# Ranking nanobody variants against a lipocalin-like protein

The target was a lipocalin-like domain-containing protein from Cyanophyceae, possibly a single domain of it. Its binding site lay mainly on β-strands, where nonpolar side chains sat among charged and polar ones.

Target sequence: MTQGTEMTDSIVSKDALVGTWKLVEVKSVDNQQKISYPYGENPVGYTIYTQEGYMSSSIIMRNRLGLGLPIQEIFNMAYGGKAKITNLFKYLRATVRYIQAGNKYASYICKYEIRDNKLIYHIEVSLVPDFIGTDLEMAFEISEDTLVITRLYGDNKDNSVIASWQRVS

Starting nanobody (VHH, 118 residues): EVQLVESGGGLVQPGGSLRLSCAASGFPFDIYRMSWVRQAPGKGLEWIGRIMITGSTIYNPSLQSLVTISRDNSKNTLYLQMNSLRAEDTATYYCARENQMSNHMDYWGQGTTVTVSS

Co-folded model of the target and the binder:
Amino acid sequence: MTQGTEMTDSIVSKDALVGTWKLVEVKSVDNQQKISYPYGENPVGYTIYTQEGYMSSSIIMRNRLGLGLPIQEIFNMAYGGKAKITNLFKYLRATVRYIQAGNKYASYICKYEIRDNKLIYHIEVSLVPDFIGTDLEMAFEISEDTLVITRLYGDNKDNSVIASWQRVS
Amino acid sequence: EVQLVESGGGLVQPGGSLRLSCAASGFPFDIYRMSWVRQAPGKGLEWIGRIMITGSTIYNPSLQSLVTISRDNSKNTLYLQMNSLRAEDTATYYCARENQMSNHMDYWGQGTTVTVSS
């Protein structure tokens, strides 16, 4: 019974994952059991799982400050154009705001698999470059249209991040 | 500090019902799976079931028709409802917190004793 149950749960769990999920909440719990909200109490995000074994996820904190520059100047920054240094204060402010905005953004694309009732991400694309080529192992639960994903972090893996998602499709 | 305190045990007649409670403190109750486990006198531990973070439950198949597990996250309390009790259900009942990454139970209460006897 155990082997049959494990195989059935794995197959059902992958089929249940496929689709689009909207983020409801992200909590972090430290080694002293204190709760924090790394993306605020009302984050925005989506995770998409495909049948082919790919997933994409983006999470942001709401109300991140814009850079305070005209859109065309932002395009110049993105595509290698030189900034015209006519107001150094605006460009310094924009740089700080860019860092702040990026610190409240999580984004990655992974190959995913389910192994031993865990969700494993093999990261191929990430906002944080240091994550590329690494693996994440997470616990997950699916109940009707709710998905909960738990990941450990920290030096002794004694901190956790818990993300709750609602099915869109 | 993590604490789990079971209550509601006692003497009950065969065919009776009983509801056990487990008061949790010292951790964010709503983000942990919880289990009930029992141990009859002179016997090993028997897993009863677990309640997931989502609120879904998974039961030991041999006990599924006799028990219902629930939780109230606003009160940090786990419940075990038992019905149609038999003498073989006489045991000490423990609540336990499950590890966030596995089904291993990392904290246990001291237990509450249920005796089913005429």
């Amino acid at each position: 019974m155990t082997q049959g149950t494990e195989m059935t749960d794995s197959i059902v769990s992958k089929d249940a994952l496929v689709g689009t999920w909207k983020l409801v909440e992200v909590k972090s719990v430290d080694n002293q059991q204190k709760i924090s909200y790394p993306y605020g109490e009302n984050p925005v995000g989506y995770t998409i799982y495909t049948q082919e074994g790919y997933m994409s996820s983006s999470i942001i904190m709401r109300n991140r400050l814009g850079l305070g520059l005209p859109i065309q100047e932002i395009f110049n920054m993105a595509y290698g154009g030189k900034a015209k240094i006519t107001n150094l204060f605006k460009y310094l402010r924009a740089t700080v705001r860019y860092i702040q905005a990026g610190n409240k953004y999580a984004s990655y694309i992974c190959k995913y698999e389910i192994r031993d009732n865990k969700l494993i991400y093999h990261i191929e694309v990430s906002l944080v470059p240091d994550f590329i080529g690494t693996d994440l192992e997470m616990a997950f639960e699916i109940s009707e249209d709710t998905l909960v994903i738990t990941r450990l972090y920290g030096d002794n893996k004694d901190n956790s991040v818990i993300a709750s998602w609602q099915r869109v499709s | 500090e993590v604490q789990l305190v079971e209550s509601g045990g006692g003497l009950v007649q065969p065919g009776g019902s009983l509801r056990l409670s487990c008061a949790a403190s010292g951790f964010p109750f709503d983000i942990y799976r919880m289990s009930w486990v029992r141990q009859a006198p002179g016997k090993g531990l028997e897993w009863i079931g677990r309640i997931m973070i989502t609120g879904s439950t998974i039961y030991n198949p041999s006990l599924q028709s006799l028990v219902t597990i629930s939780r109230d996250n606003s009160k940090n309390t786990l419940y075990l409802q038992m019905n149609s009790l038999r003498a073989e259900d006489t045991a000490t009942y423990y609540c336990a917190r499950e590890n966030q990454m596995s089904n291993h139970m990392d904290y246990w209460g001291q237990g509450t004793t249920v005796t089913v006897s005429s």

Every structure and every effect on binding described here was predicted by computation, not measured. Residues are numbered sequentially along each chain. Each variant was made from, and compared with, the best design so far, called the current lead.

## The CDR loops across the strands

The first edit changed methionine 101 to isoleucine in CDR3. Met101 had made a backbone hydrogen bond to target Lys118 and rested against Lys118, Met138, Ala139, Thr150 and Leu152. For this binder, the edit was predicted to hinder binding. No reliable pose emerged, perhaps because a β-branched side chain could not follow this broad surface as flexible methionine did.

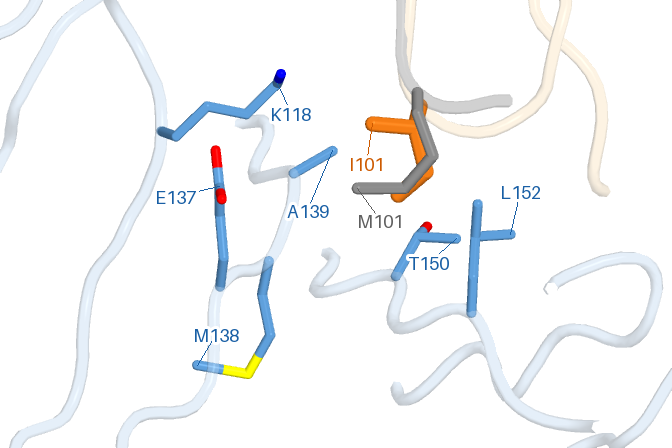
Methionine 101 to isoleucine, with the old side chain gray, the new one orange, and target residues including Lys118, Met138 and Leu152 blue. These views use one predicted model apiece and draw its polar contacts as dashes; some don't hold up in repeat predictions, and the text doesn't count them.

In CDR1, arginine 33 to tyrosine replaced a residue that had formed a salt bridge with target Glu141. With this edit, the modelled complex stayed about as stable as before, and the current lead was kept. Tyr33 only grazed target Phe140 and Glu141, and the pose shifted. New hydrogen bonds, from binder Thr54 to target Glu141 and binder Arg97 to target Gln33, may have offset the loss of the bridge and some CDR2 contacts.

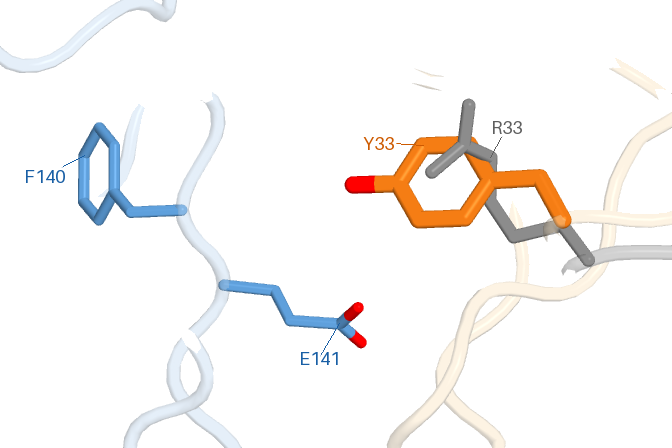
Arginine 33 to tyrosine, beside target Phe140 and Glu141.

Isoleucine 53 to histidine altered a CDR2 residue that had touched target Val148 and Glu141, with a backbone hydrogen bond to the latter. Carrying this edit, the binder was expected to be far weaker than the current lead. Its placement became uncertain, suggesting that a polar ring suited the surface at Val148 poorly.

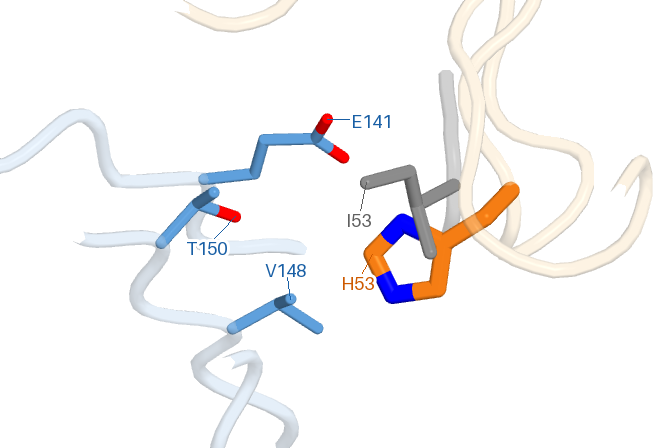
Isoleucine 53 to histidine, overlaid on the earlier pose near target Glu141, Val148 and Thr150.

Aspartate 30 to tyrosine replaced CDR1's salt-bridge partner for target Lys27. Applied to this binder, it yielded much looser predicted binding. No dependable pose was found; the lost charge, the added bulk or both could have been responsible.

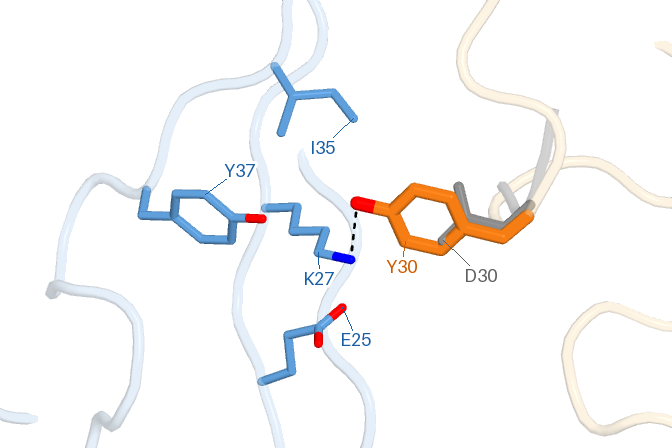
Aspartate 30 to tyrosine, with target Glu25, Lys27, Ile35 and Tyr37.

One variant combined methionine 52 to arginine in CDR2 with glutamine 100 to tyrosine in CDR3. Met52 had leaned on target Glu141, while Gln100 had touched target Thr150 and hydrogen-bonded to Ser160. Versus the current lead, this was predicted to be by far the weaker binder. It could not be placed with confidence, and neither edit could be blamed alone.

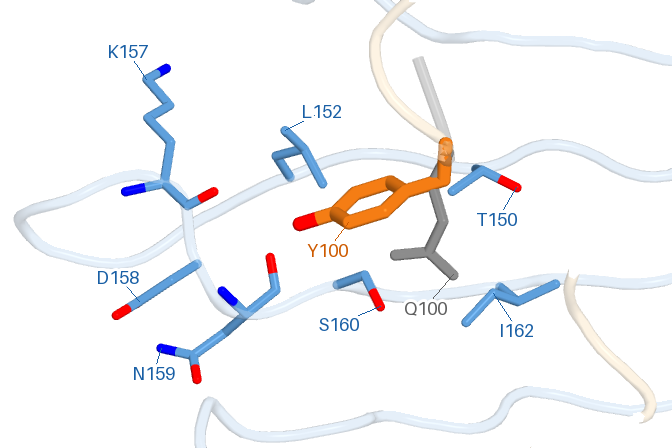
Glutamine 100 to tyrosine, overlaid on the earlier pose near target Thr150, Leu152 and Ser160.

Serine 102 to aspartate changed a CDR3 residue that had only brushed target Lys118. Against the current lead, it roughly tied on computed binding and was not kept. Asp102 made no lasting target contact, so its charge apparently went unused despite the nearby lysine.

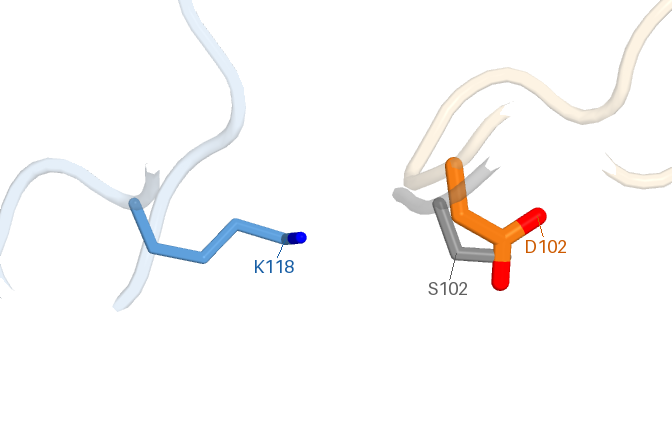
Serine 102 to aspartate, near target Lys118.

Proline 28 to leucine was then paired with arginine 33 to tyrosine, both in CDR1. Pro28 had nestled against target Val29, Gln33 and Ile35, and Arg33 had bridged to target Glu141. The pair was predicted to hinder binding greatly, and no reliable pose remained. Since Tyr33 alone had been about neutral, the trouble probably came from Leu28 or from the combination.

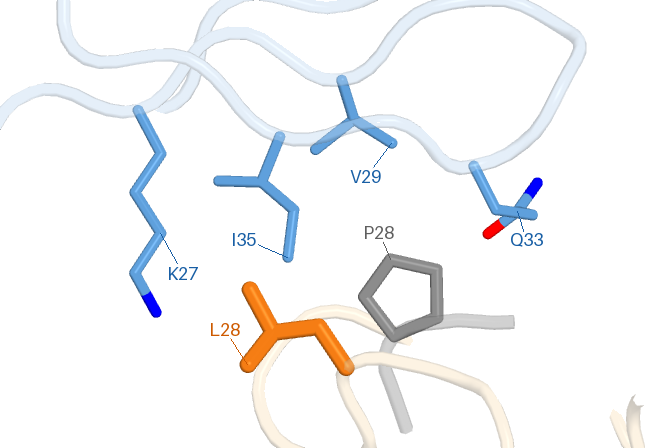
Proline 28 to leucine, with target Lys27, Val29, Gln33 and Ile35.

Arginine 33 to histidine again replaced the salt-bridge partner of target Glu141. Owing to this edit, the modelled complex weakened sharply, and its pose was unresolved. Charge loss alone seemed an insufficient reason, because tyrosine had been tolerated; histidine may have failed to support a compensating shift.

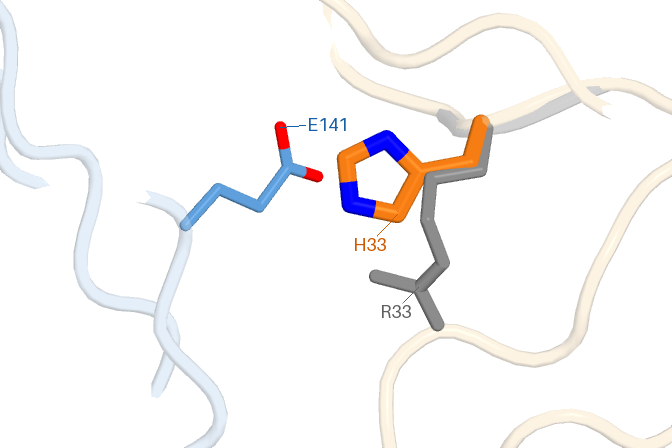
Arginine 33 to histidine, overlaid on the earlier pose beside target Glu141.

## CDR2 along the Glu141 strand

Threonine 54 to isoleucine changed a residue that had touched target Glu141 and Ser143, with a backbone hydrogen bond to Glu141. Carrying it, the binder was expected to be stronger, and it replaced the starting design as the current lead. Ile54 kept the backbone bond and reached target Ile142 and Val148, probably burying more nonpolar surface. Elsewhere, binder Arg97 gained a hydrogen bond to target Gln33, while binder Ser56 lost its bond to Ser143.

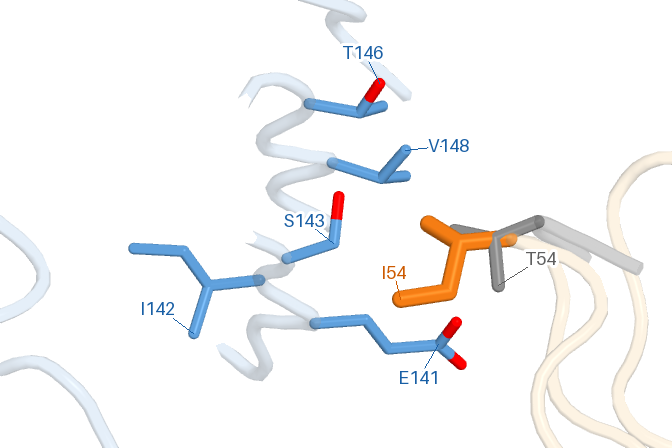
Threonine 54 to isoleucine, with target Glu141, Ile142, Ser143 and Val148.

Isoleucine 54 to alanine shortened the side chain lying against target Glu141, Ile142 and Val148. The edit yielded a looser binder in the prediction, so Ile54 stayed. Ala54 retained the backbone bond but leaned only on target Thr146, and CDR1 lost contacts with target Val29 and Gln33. Bulk here may therefore have helped seat the neighboring loop too.

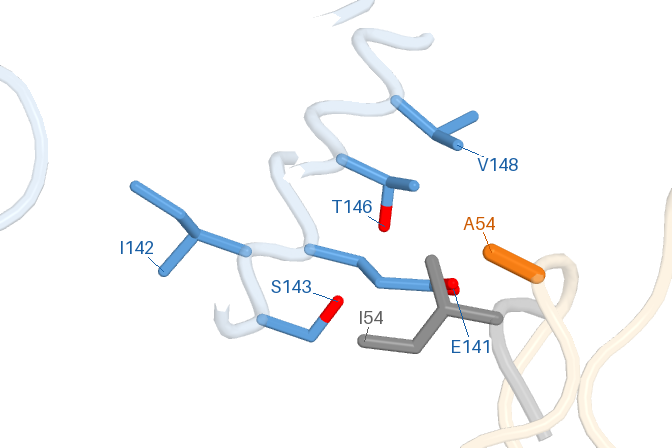
Isoleucine 54 to alanine, with target Glu141, Ile142, Thr146 and Val148.

Methionine 52 to leucine exchanged another side chain resting on target Glu141. Versus the current lead, the variant was predicted to be about equally good, and it was not adopted. Leu52 made the same contact, as suited a nonpolar residue of similar size.

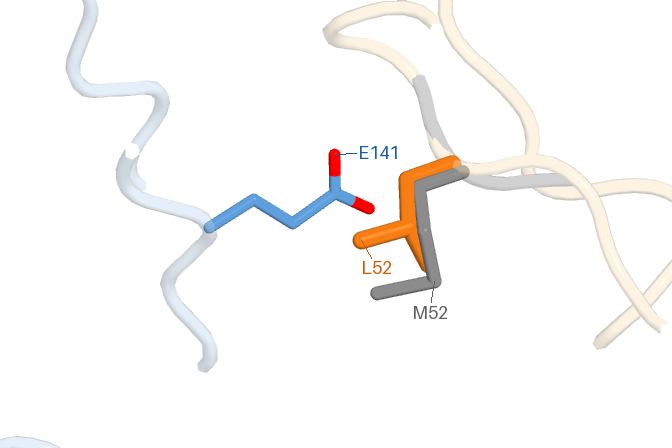
Methionine 52 to leucine, beside target Glu141.

Methionine 52 to serine put a small polar residue at that same contact. Against the current lead, it lost heavily on predicted binding. No trustworthy pose was obtained, and serine was plausibly too short to reach target Glu141.

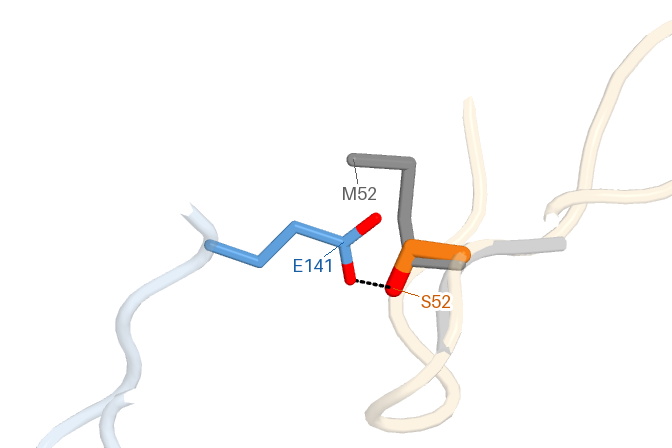
Methionine 52 to serine, beside target Glu141.

## CDR3 and its polar partners

Arginine 97 to serine replaced the CDR3 residue now hydrogen-bonded to target Gln33. For this binder, the edit hindered computed binding. Ser97 had no persistent target contact, presumably for lack of reach, and a new contact between binder Met101 and target Glu137 apparently did not compensate.

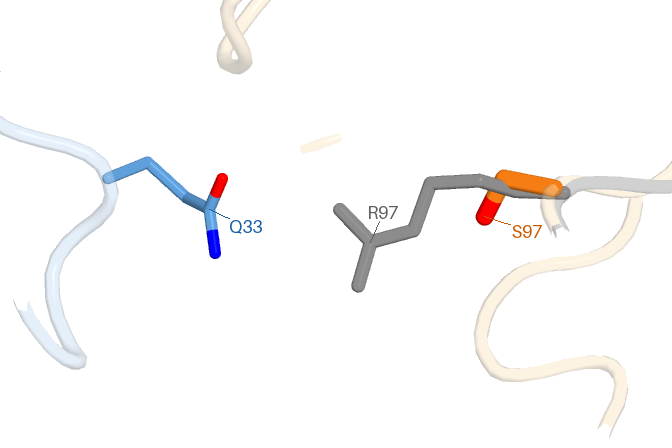
Arginine 97 to serine, near target Gln33.

Glutamine 100 to isoleucine changed the residue that touched target Thr150 and hydrogen-bonded to Ser160. Owing to the edit, the modelled complex weakened. Ile100 still met Thr150 but lacked the hydrogen bond, suggesting that glutamine's amide mattered.

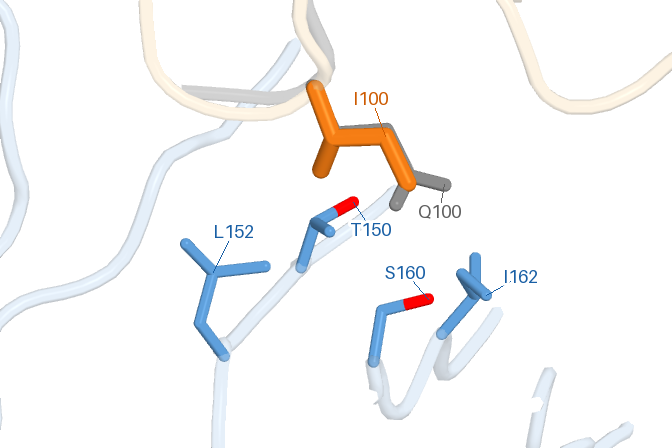
Glutamine 100 to isoleucine, with target Thr150, Leu152, Ser160 and Ile162.

## The Gln33 and Glu141 sides of the site

Phenylalanine 27 to leucine replaced a CDR1 ring that had lain against target Gln33. Carrying this edit, the binder was predicted to be stronger, and it became the current lead. Leu27 scarcely reached Gln33, while binder Ile31 gained contact with target Lys27. The loop may have settled better, though the contacts did not clearly explain the gain.

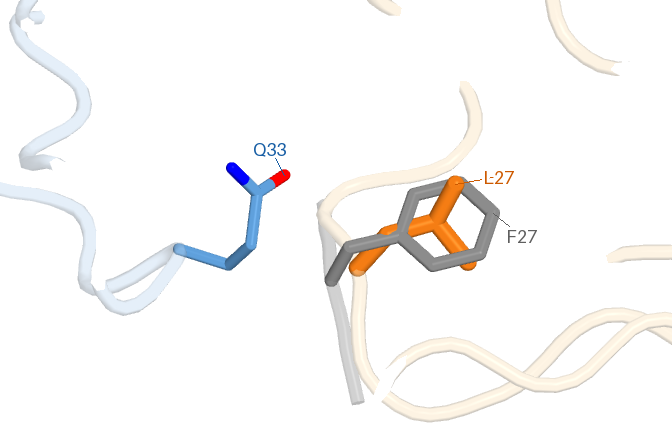
Phenylalanine 27 to leucine, beside target Gln33.

Proline 28 to valine came together with methionine 52 to arginine. Pro28 had touched target Val29, Gln33 and Ile35, and Met52 had touched target Glu141. Applied to this binder, the pair yielded far tighter predicted binding, and both edits were carried forward.

Val28 kept proline's contacts and added a backbone hydrogen bond to target Gln33, possibly through the amide hydrogen that proline lacks. Arg52 formed a salt bridge with target Glu141 and hydrogen-bonded to the backbone of Ile142. Binder Arg50 also bonded to the backbone of target Met7, and binder Gln100 reached target Leu152, while binder Ile31 left target Lys27. Neither edit was tested alone, so the credit could not be divided. Arg52 was evidently acceptable here, however, which cast suspicion on Tyr100 in the earlier pairing.

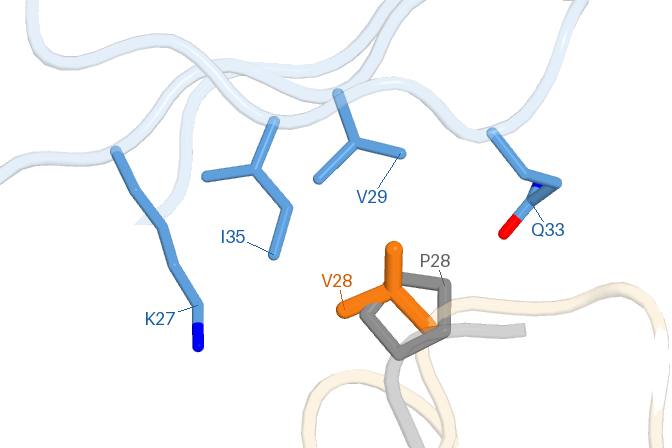
Proline 28 to valine, with target Lys27, Val29, Gln33 and Ile35.

Isoleucine 54 to threonine restored the starting residue at a position now touching target Glu141, Ile142, Ser143 and Val148. Versus the current lead, this variant was computed to be the weaker binder. Thr54 kept the backbone bond but lost Ile142 and Val148, and binder Arg50 lost its bond to target Met7. This again pointed to the value of nonpolar bulk at position 54.

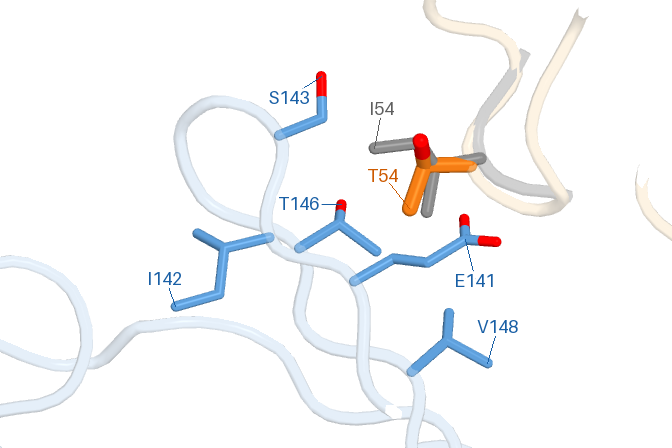
Isoleucine 54 to threonine, with target Glu141, Ile142, Ser143 and Val148.

## The whole interface

The best design overall carried phenylalanine 27 to leucine, proline 28 to valine, methionine 52 to arginine and threonine 54 to isoleucine. It ranked far above the start in predicted binding, with a confidently modelled interface. That model also engaged the target's N-terminal loop: binder Glu46 touched Met1, Trp47 and Pro61 met Met7, and Ile58 lay against Asp9, which formed a salt bridge with binder Arg50.

Final sequence: EVQLVESGGGLVQPGGSLRLSCAASGLVFDIYRMSWVRQAPGKGLEWIGRIRIIGSTIYNPSLQSLVTISRDNSKNTLYLQMNSLRAEDTATYYCARENQMSNHMDYWGQGTTVTVSS

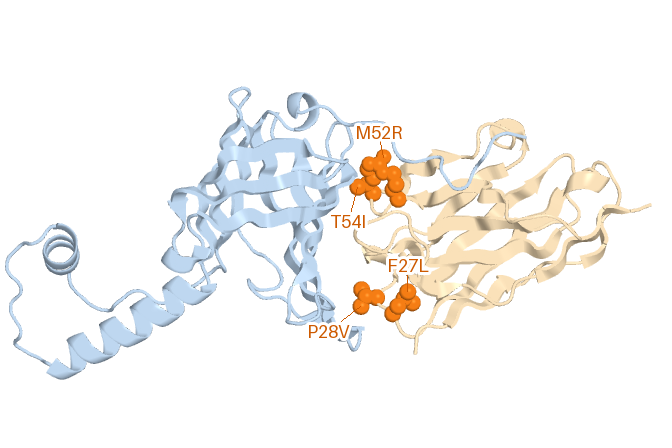
The final complex, with the target pale blue, the binder pale orange and side chains that differ from the start as orange spheres.

In CDR1, the predictions favored leucine over phenylalanine at 27, aspartate at 30 facing target Lys27, and arginine at 33 facing Glu141, although tyrosine alone was tolerated there. Valine at 28, against target Val29, Gln33 and Ile35, was favored jointly with arginine at 52, against Glu141. In CDR2, they favored isoleucines at 53 and 54, bonding through the backbone to target Glu141 while covering Val148. In CDR3, they favored long side chains: Arg97 and Gln100 to hydrogen-bond with target Gln33 and Ser160, and flexible Met101 to lie over Met138, Ala139 and Leu152.

The predictions disfavored small residues at binder positions 52, 54 and 97, histidine at 33 or 53, tyrosine at 30, and isoleucine at 100 or 101. Leucine at 28 and tyrosine at 100 were also suspect, though each appeared only alongside another edit.